An antibody Fv against a Sporichthya rhodanese-like protein

How can one binding surface satisfy charged side chains, hydrophobic patches and exposed backbone at once? That was the problem at this site on a rhodanese-like domain-containing protein from Sporichthya, where helices bearing leucines and amides lay beside loops with aspartates and prolines. Covering a nonpolar patch usually pays, but a polar group stripped of water needs a new partner.

The target sequence: MTVTAVSPCLGFDLDAPVLSLSRSALLEAQARGAVVLDTRDAERFAAGHWPGSVNIALDGPFALQATLAFCGNAEIALICDPGTEVEARNQLGGLGLHRVCGVLAGGLGPLDAHRLVTGLANESARTA

The starting Fv: VH: QVQLQQSGADLVRPGASVKLSCTASGFTINDHNLHWVKQRPEQGLEWIGRIYPLVSSTKYAPKFQDKATLTADTSSNTAYLQLSSLTSEDTAVYYCGRLRYKDSWGQGTTLTVSS VL: DIVMTQSQKLMSTSVGDRVSITCKASQILILNIAWYQQKPGQSPKPLIYLISARYTGVPDRFTGSGSGTDFTLTINNVQSDDLADYFCLQRESPVKTFGAGTKLELK

Predicted complex (target, then binder):
């Protein structure tokens, strides 16, 4: 996948909030094949993350890594730090990834502890 | 709403150290990258580095690796830039900010290094 | 480090003109180019991010464009309020780098 230009007029309001997903909605999206993309830094991902999720840190080379990780028709559900959801959606949209179905409401928190797994995404994929 | 309030202007002697502060309101710094930028009068903007306070993760531009130290105190919601072994080249305005969508910049702190 | 070069240090213009400020990167960038406006005594004000997306409140006479290594901020119908310094920034690398700036002044 190669992206050589960005269009600010992607047919949506770039300032609009991203749809909030409940935990059950996130699970349903994941069950239908959406990739859960965690945009937190790698250290926090490794310390505890949503099972089966992919980590691409928003503060890292996000555009490059997302281009390498996703095909243009991918459905994506986000896990973000508070206040970063719109930028993450907009960066993905700029790369042609328009199927962002929402973001986990409030991000990951202590109430998610029973569900989280540890380790790097590559390690999780290897052992699954 | 989101604001970054920086410490006031400072005048220091060469060879000293200084610690500049940046206090946030409207958000908690713990889980945000906070960036520091230097600007000299006839120079452009230079990125110094950033801190992610939750895990004390820092990244510095190579030029500032031995000059700057970034720290944070989450209980006071304040980030700090420490500059060591000051010279006249360190005379500048220093900004803190979030360099993301919906950027927020502090008002800047003027540091003057003079004998 | 990625070097961002703004070859024009100073541009003179008149109200109503169209000006283009360029920024060239030392390597190919995909998306994370931003533009800032700075007036004397003020903090930088964000204008454009992701090459061409305007921040809220930025007039539509400001447009961003470009790809690869070549990026442009265009100001249509220049107003006296647009007289300022303009900087590009790449945020694609973990080490962020600014262009040296272009000053826009009135003839």
């Amino acid at each position: 996948m190669t992206v050589t230009a960005v269009s600010p007029c992607l047919g949506f309001d770039l300032d609009a909030p991203v749809l909030s997903l409940s935990r059950s909605a996130l699970l349903e999206a994941q069950a239908r094949g959406a990739v859960v993309l965690d945009t937190r830094d790698a250290e926090r991902f490794a310390a505890g993350h949503w099972p089966g999720s992919v980590n691409i840190a928003l503060d890292g080379p996000f555009a490059l890594q997302a281009t390498l990780a996703f095909c243009g028709n991918a459905e994506i559900a986000l896990i973000c730090d508070p206040g970063t959801e719109v930028e993450a959606r907009n960066q993905l949209g700029g790369l042609g990834l328009h199927r962002v179905c929402g973001v986990l409401a409030g991000g990951l928190g202590p109430l998610d502890a029973h569900r989280l797994v540890t380790g790097l995404a590559n390690e999780s994929a290897r052992t699954a | 709403q989101v604001q970054l309030q920086q410490s006031g202007a400072d005048l220091v002697r060469p060879g000293a150290s200084v610690k500049l502060s940046c206090t946030a309101s409207g958000f908690t710094i713990n889980d945000h990258n906070l960036h520091w930028v230097k600007q000299r009068p006839e120079q452009g903007l230079e990125w110094i580095g950033r801190i992610y306070p939750l895990v004390s993760s820092t990244k510095y531009a190579p030029k500032f690796q031995d000059k700057a130290t970034l720290t944070a105190d989450t209980s006071s919601n304040t980030a700090y830039l420490q500059l060591s072994s000051l010279t006249s080249e360190d005379t500048a305005v220093y900004y803190c900010g979030r360099l993301r969508y919906k950027d927020s910049w502090g008002q800047g702190t003027t540091l003057t290094v003079s004998s | 480090d990625i070097v961002m070069t703004q070859s024009q240090k100073l541009m003179s213009t008149s109200v109503g003109d169209r000006v283009s400020i360029t920024c060239k990167a030392s390597q190919i960038l995909i998306l994370n180019i931003a533009w800032y406006q700075q007036k004397p005594g003020q903090s930088p004000k964000p204008l454009i991010y992701l090459i061409s997306a305007r921040y809220t409140g930025v007039p539509d006479r400001f447009t961003g464009s470009g790809s690869g290594t070549d990026f442009t901020l265009t100001i249509n119908n220049v107003q006296s309020d647009d007289l300022a310094d303009y900087f590009c920034l790449q945020r694609e690398s973990p080490v962020k780098t600014f262009g040296a700036g272009t000053k826009l002044e009135l003839k």

Structures and outcomes were computed rather than measured, with each change judged by how a model rated the predicted interface. HC and LC mark the binder's heavy and light chains, each numbered sequentially, and residues without a chain label belong to the target.

At the start, HC Arg50 and HC Arg100 formed salt bridges with Asp59, and HC Arg100 also paired with Glu87. LC Ile30, LC Leu31 and LC Leu50 covered the helical surface around Ala63 and Gln91.

1. The first mutant combined HC Tyr52 to Phe with HC Lys102 to Ile, and predicted binding was much weaker. HC Tyr52, in CDR-H2, had hydrogen-bonded to Arg44 and Asp81, whereas HC Lys102, in CDR-H3, only grazed Asp15. Losing the hydroxyl was a plausible cause, but the mutant could not be placed reliably and neither change was tested alone.

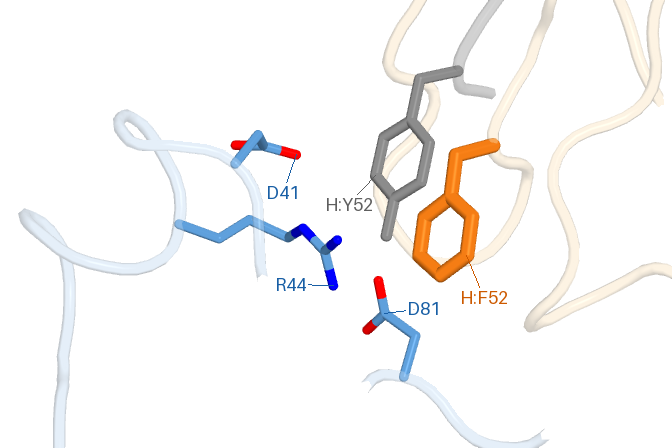
HC Tyr52 to Phe near Asp41, Arg44 and Asp81, with the old side chain gray, the new one orange and target residues blue. Each close-up shows one of several predicted models, with close polar atoms joined by dashes; the text counts only contacts that most of the models share.

2. Pairing HC Leu54 to Phe with LC Leu31 to Ser was predicted to be very damaging. HC Leu54 had rested on Arg44, and LC Leu31, in CDR-L1, against Ala63, Gln91, Gly94 and Leu95. No dependable pose emerged, and either added bulk at the first position or lost nonpolar surface at the second could have been responsible.

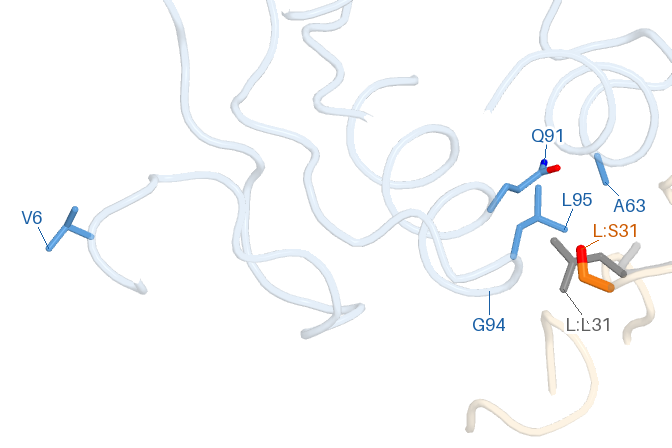
LC Leu31 to Ser, with Ala63, Gln91, Gly94 and Leu95.

3. With LC Ala53 to Asn, predicted affinity decreased sharply. This CDR-L2 alanine had only brushed Leu14, and the mutant's placement was uncertain, so the contacts did not explain the loss.

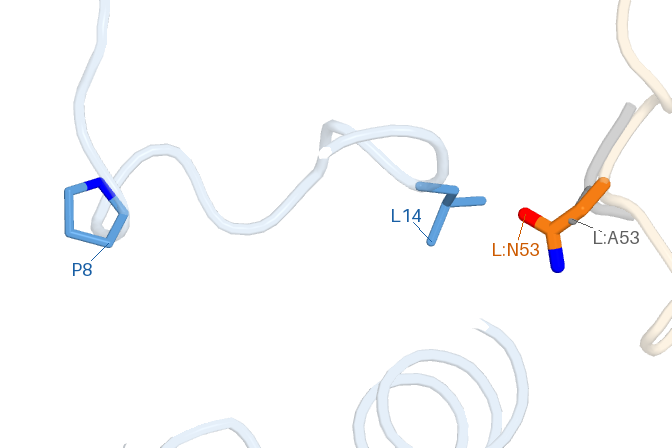
LC Ala53 to Asn, near Pro8 and Leu14.

4. LC Leu31 to Gly made predicted binding far weaker. There was no trustworthy pose, but glycine had no side chain to lay against Ala63, Gln91, Gly94 and Leu95, which suggested that this patch needed hydrophobic cover.

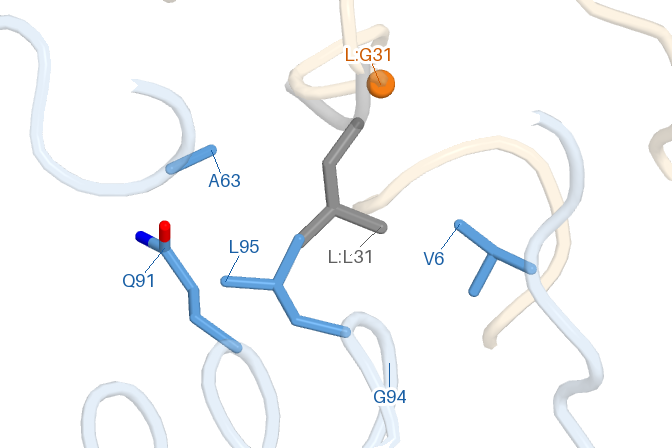
LC Leu31 to Gly, laid onto the earlier pose beside Ala63, Gln91, Gly94 and Leu95.

5. For LC Ser52 to Leu, predicted binding was weaker. The serine had skimmed Ser7 and Pro8, while leucine found no lasting partner, apparently adding hydrophobic surface without burying it. The starting Fv remained the best design so far.

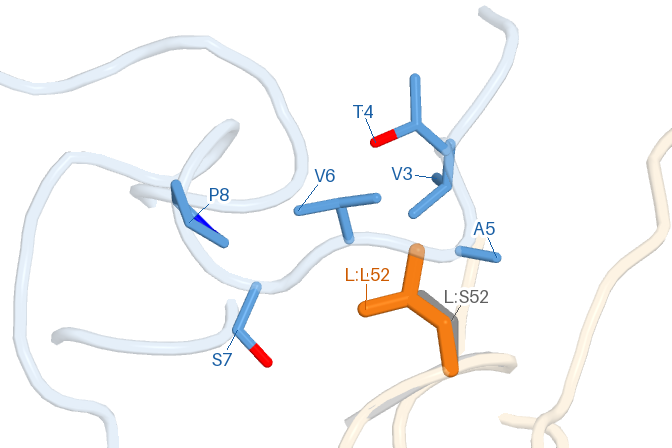
LC Ser52 to Leu, beside the target stretch from Val3 to Pro8.

6. HC Tyr101 to Phe increased predicted affinity greatly. This CDR-H3 tyrosine had packed against Asp15, Val86 and Glu87, with a hydrogen bond to Asp15 and another from its backbone to Glu87. Phenylalanine kept only the Val86 contact, and the pose shifted. HC Tyr52 traded its hydrogen bonds to Arg44 and Asp81 for one to the Pro82 backbone, HC Leu54 settled on Pro82, and LC Lys96 gained a salt bridge to Asp59. Removing the hydroxyl may have freed the Fv to sit better overall. This change was carried forward.

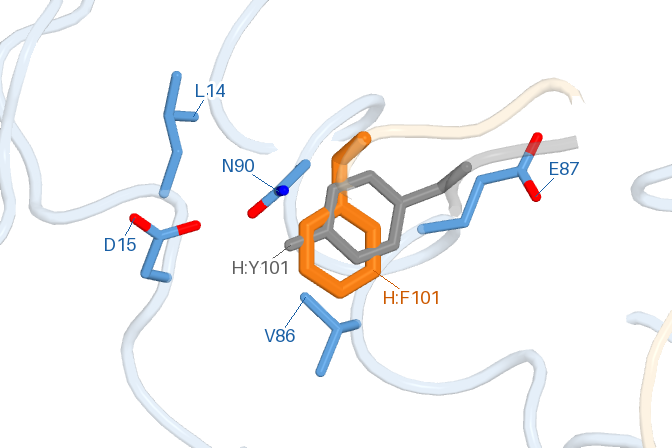
HC Tyr101 to Phe, with Asp15, Val86 and Glu87.

7. On that background, LC Leu50 to Arg was predicted to be severely damaging. The CDR-L2 leucine had lain against Leu10 and Asn90. A long, charged side chain probably suited that spot poorly, though no reliable pose was available to show it.

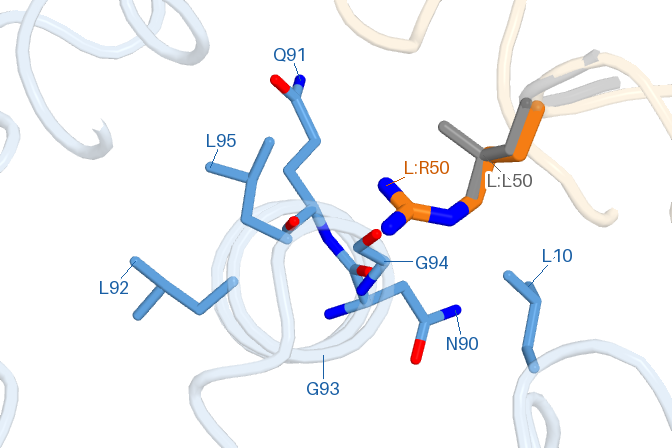
LC Leu50 to Arg, laid onto the earlier pose near Leu10, Asn90 and Gln91.

8. LC Ala53 to Gly was predicted to be tolerated. Glancing contacts with Ser7, Leu10 and Leu14 gave way to one with Pro8. HC Phe101 gained packing on Leu14 while LC Lys96 lost its bridge to Asp59, perhaps an even trade. The change was not kept.

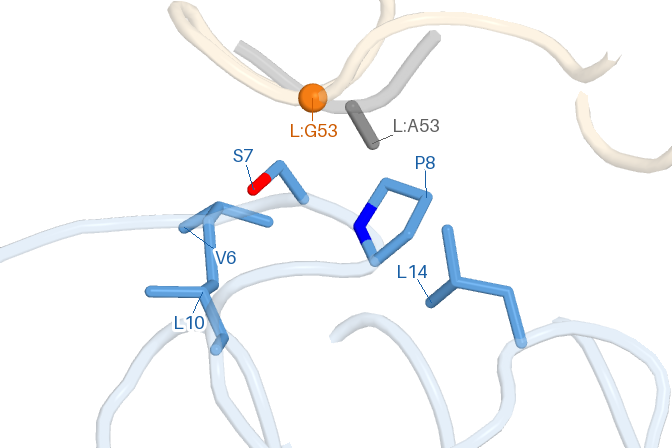
LC Ala53 to Gly, with Ser7, Pro8, Leu10 and Leu14.

9. HC Arg50 to Gln came with LC Ser52 to Gly, and predicted affinity decreased steeply. At this CDR-H2 position, neutral glutamine hardly reached Asp59, where arginine had made a salt bridge. The pose moved, and LC Lys96 lost its bridge too. The glycine gave up only faint contacts with Ser7 and Cys9, so lost charge pairing seemed the likelier cause, although this mutant could not separate the two.

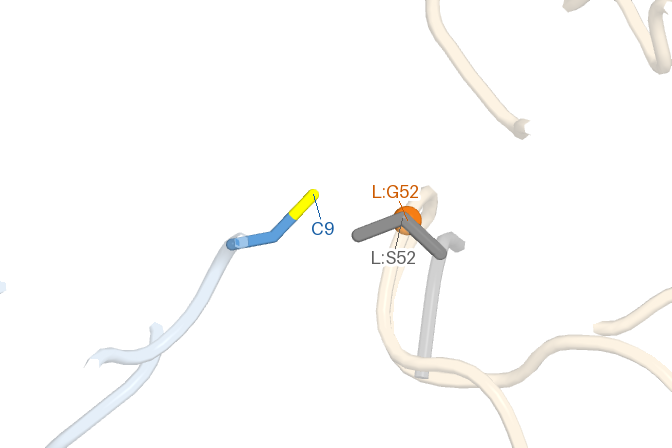
LC Ser52 to Gly, near Cys9.

10. With HC Arg50 to Lys, predicted binding was much weaker. Lysine still paired with Asp59 and also reached Asp41, but the pose shifted and LC Lys96 let go of Asp59. New bonds from HC Arg100 to Glu87 and LC Thr56 to Asp15 did not compensate. Charge alone therefore seemed insufficient, and arginine's reach and flat guanidinium group may have set the geometry.

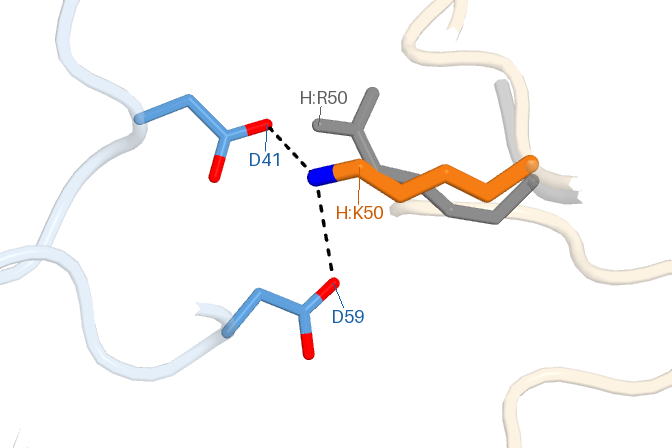
HC Arg50 to Lys near Asp41 and Asp59, with the old binder laid onto the new pose.

11. HC Arg50 to Val was predicted to be highly damaging. The short, nonpolar valine made no stable target contact, the Fv moved, and Asp59 lost both HC Arg50 and LC Lys96 as partners. Every replacement of this arginine had disturbed the lysine's bridge, suggesting that the two worked together.

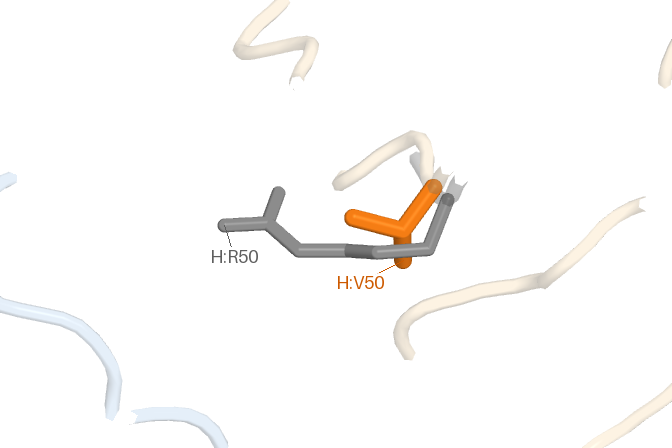
HC Arg50 to Val, with the old binder laid onto the new pose and no target residue near enough to draw.

12. Together, HC Tyr52 to Ser and HC Val55 to Ser decreased predicted affinity. The tyrosine had packed on Asp81 and bonded to the Pro82 backbone, and the valine had leaned on Arg44. The serines, probably too short, managed only a slight touch from HC Ser52 to Asp41. In the altered pose HC Leu54 left Pro82, although HC Asn33 bonded to Asp59 and HC Arg100 gained packing on Leu58 and Glu87.

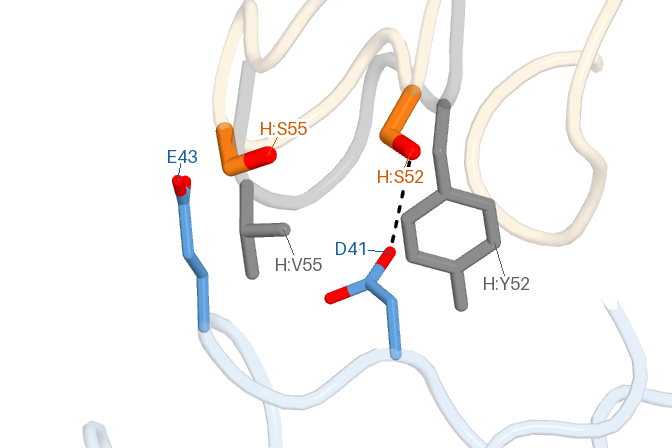
HC Tyr52 to Ser and HC Val55 to Ser near Asp41 and Glu43, with the old binder laid onto the new pose.

13. LC Arg91 to Lys left predicted binding about the same. The CDR-L3 arginine had been only marginally in contact with Glu87, so lysine's lack of a partner apparently cost little. Arginine was retained.

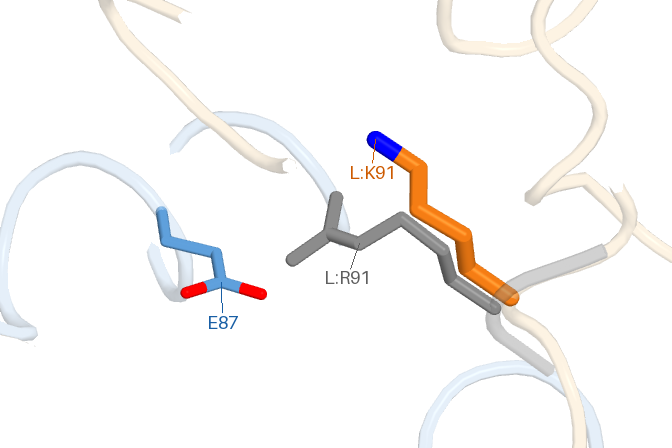
LC Arg91 to Lys, near Glu87.

14. HC Asp31 to Asn was predicted to be tolerated. Both side chains packed against Pro82 from CDR-H1, suggesting that this contact did not depend on charge. The mutant from trial 6 remained the best design so far.

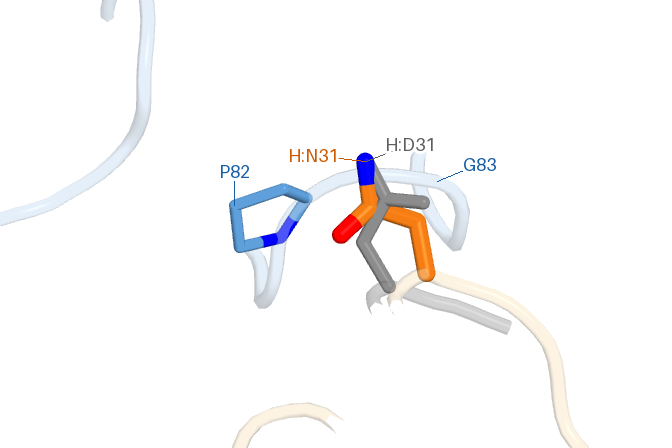
HC Asp31 to Asn, beside Pro82 and Gly83.

15. Combining HC Phe101 to Asn with LC Tyr49 to Met was predicted to be advantageous. HC Asn101 exchanged the ring's packing on Val86 for a backbone-to-backbone hydrogen bond with Ala5. In the framework, LC Met49 packed on Ala5, where tyrosine had used Leu14. HC Asp103 gained a backbone pairing with Val3, and HC Val2 and HC Ser104 met Thr2. Removing two rings may have made room for the target's N-terminal segment, but neither change could be credited alone. Both were carried forward.

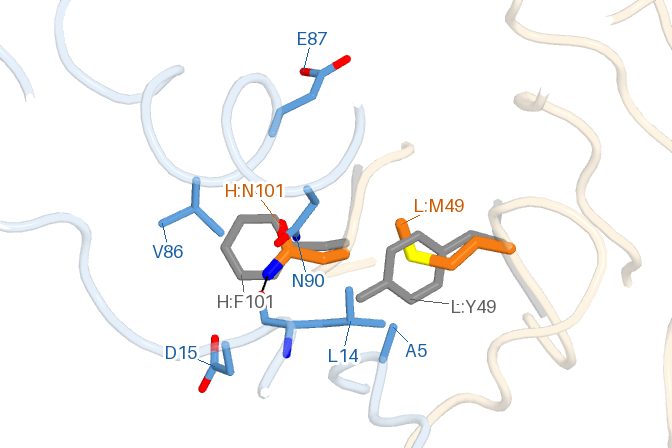
HC Phe101 to Asn and LC Tyr49 to Met, with Ala5, Leu14 and Val86.

16. With HC Ile29 to Val and HC Asn33 to Tyr, both in CDR-H1, predicted affinity was essentially unchanged. Neither isoleucine nor valine held the target, while tyrosine turned a faint contact with Thr84 into packing. LC Met49 reached Leu14 and LC Thr56 bonded to Asp15, but the backbone bonds to Val3 and Ala5 and the HC Val2 contact disappeared, possibly cancelling the gains. These changes were not kept.

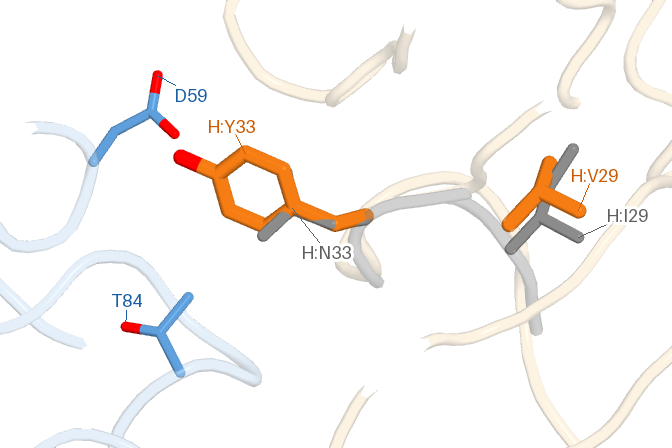
HC Asn33 to Tyr and HC Ile29 to Val, with Asp59 and Thr84.

The best design overall came from trial 15. It differed from the start by HC Tyr101 to Asn and LC Tyr49 to Met, with far stronger predicted binding and a confidently modelled interface.

Its sequence: VH: QVQLQQSGADLVRPGASVKLSCTASGFTINDHNLHWVKQRPEQGLEWIGRIYPLVSSTKYAPKFQDKATLTADTSSNTAYLQLSSLTSEDTAVYYCGRLRNKDSWGQGTTLTVSS VL: DIVMTQSQKLMSTSVGDRVSITCKASQILILNIAWYQQKPGQSPKPLIMLISARYTGVPDRFTGSGSGTDFTLTINNVQSDDLADYFCLQRESPVKTFGAGTKLELK

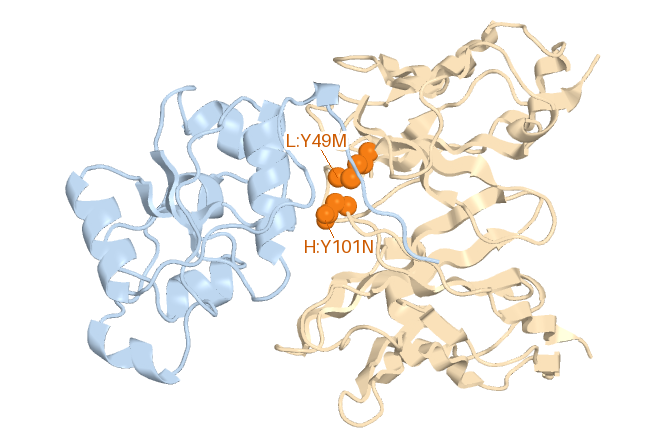
The whole final complex, with the target pale blue, the binder pale orange and side chains that differ from the start as orange spheres.

So what did this target want? The predictions favored arginine at HC 50, joined by LC Lys96, against Asp59. They favored leucines at LC 31 and LC 50 on the helical surface, and tyrosine at HC 52 with valine at HC 55 near Asp81, Pro82 and Arg44, although those last two were changed only in double mutants. At HC 101 they preferred phenylalanine to tyrosine, and better still asparagine combined with LC Met49, in a complex where CDR-H3 and CDR-L2 paired with the target's N-terminal backbone. They argued against replacing HC Arg50, even with lysine, stripping the side chain from LC 31, putting arginine at LC 50, or enlarging the small residues at LC 52 and LC 53.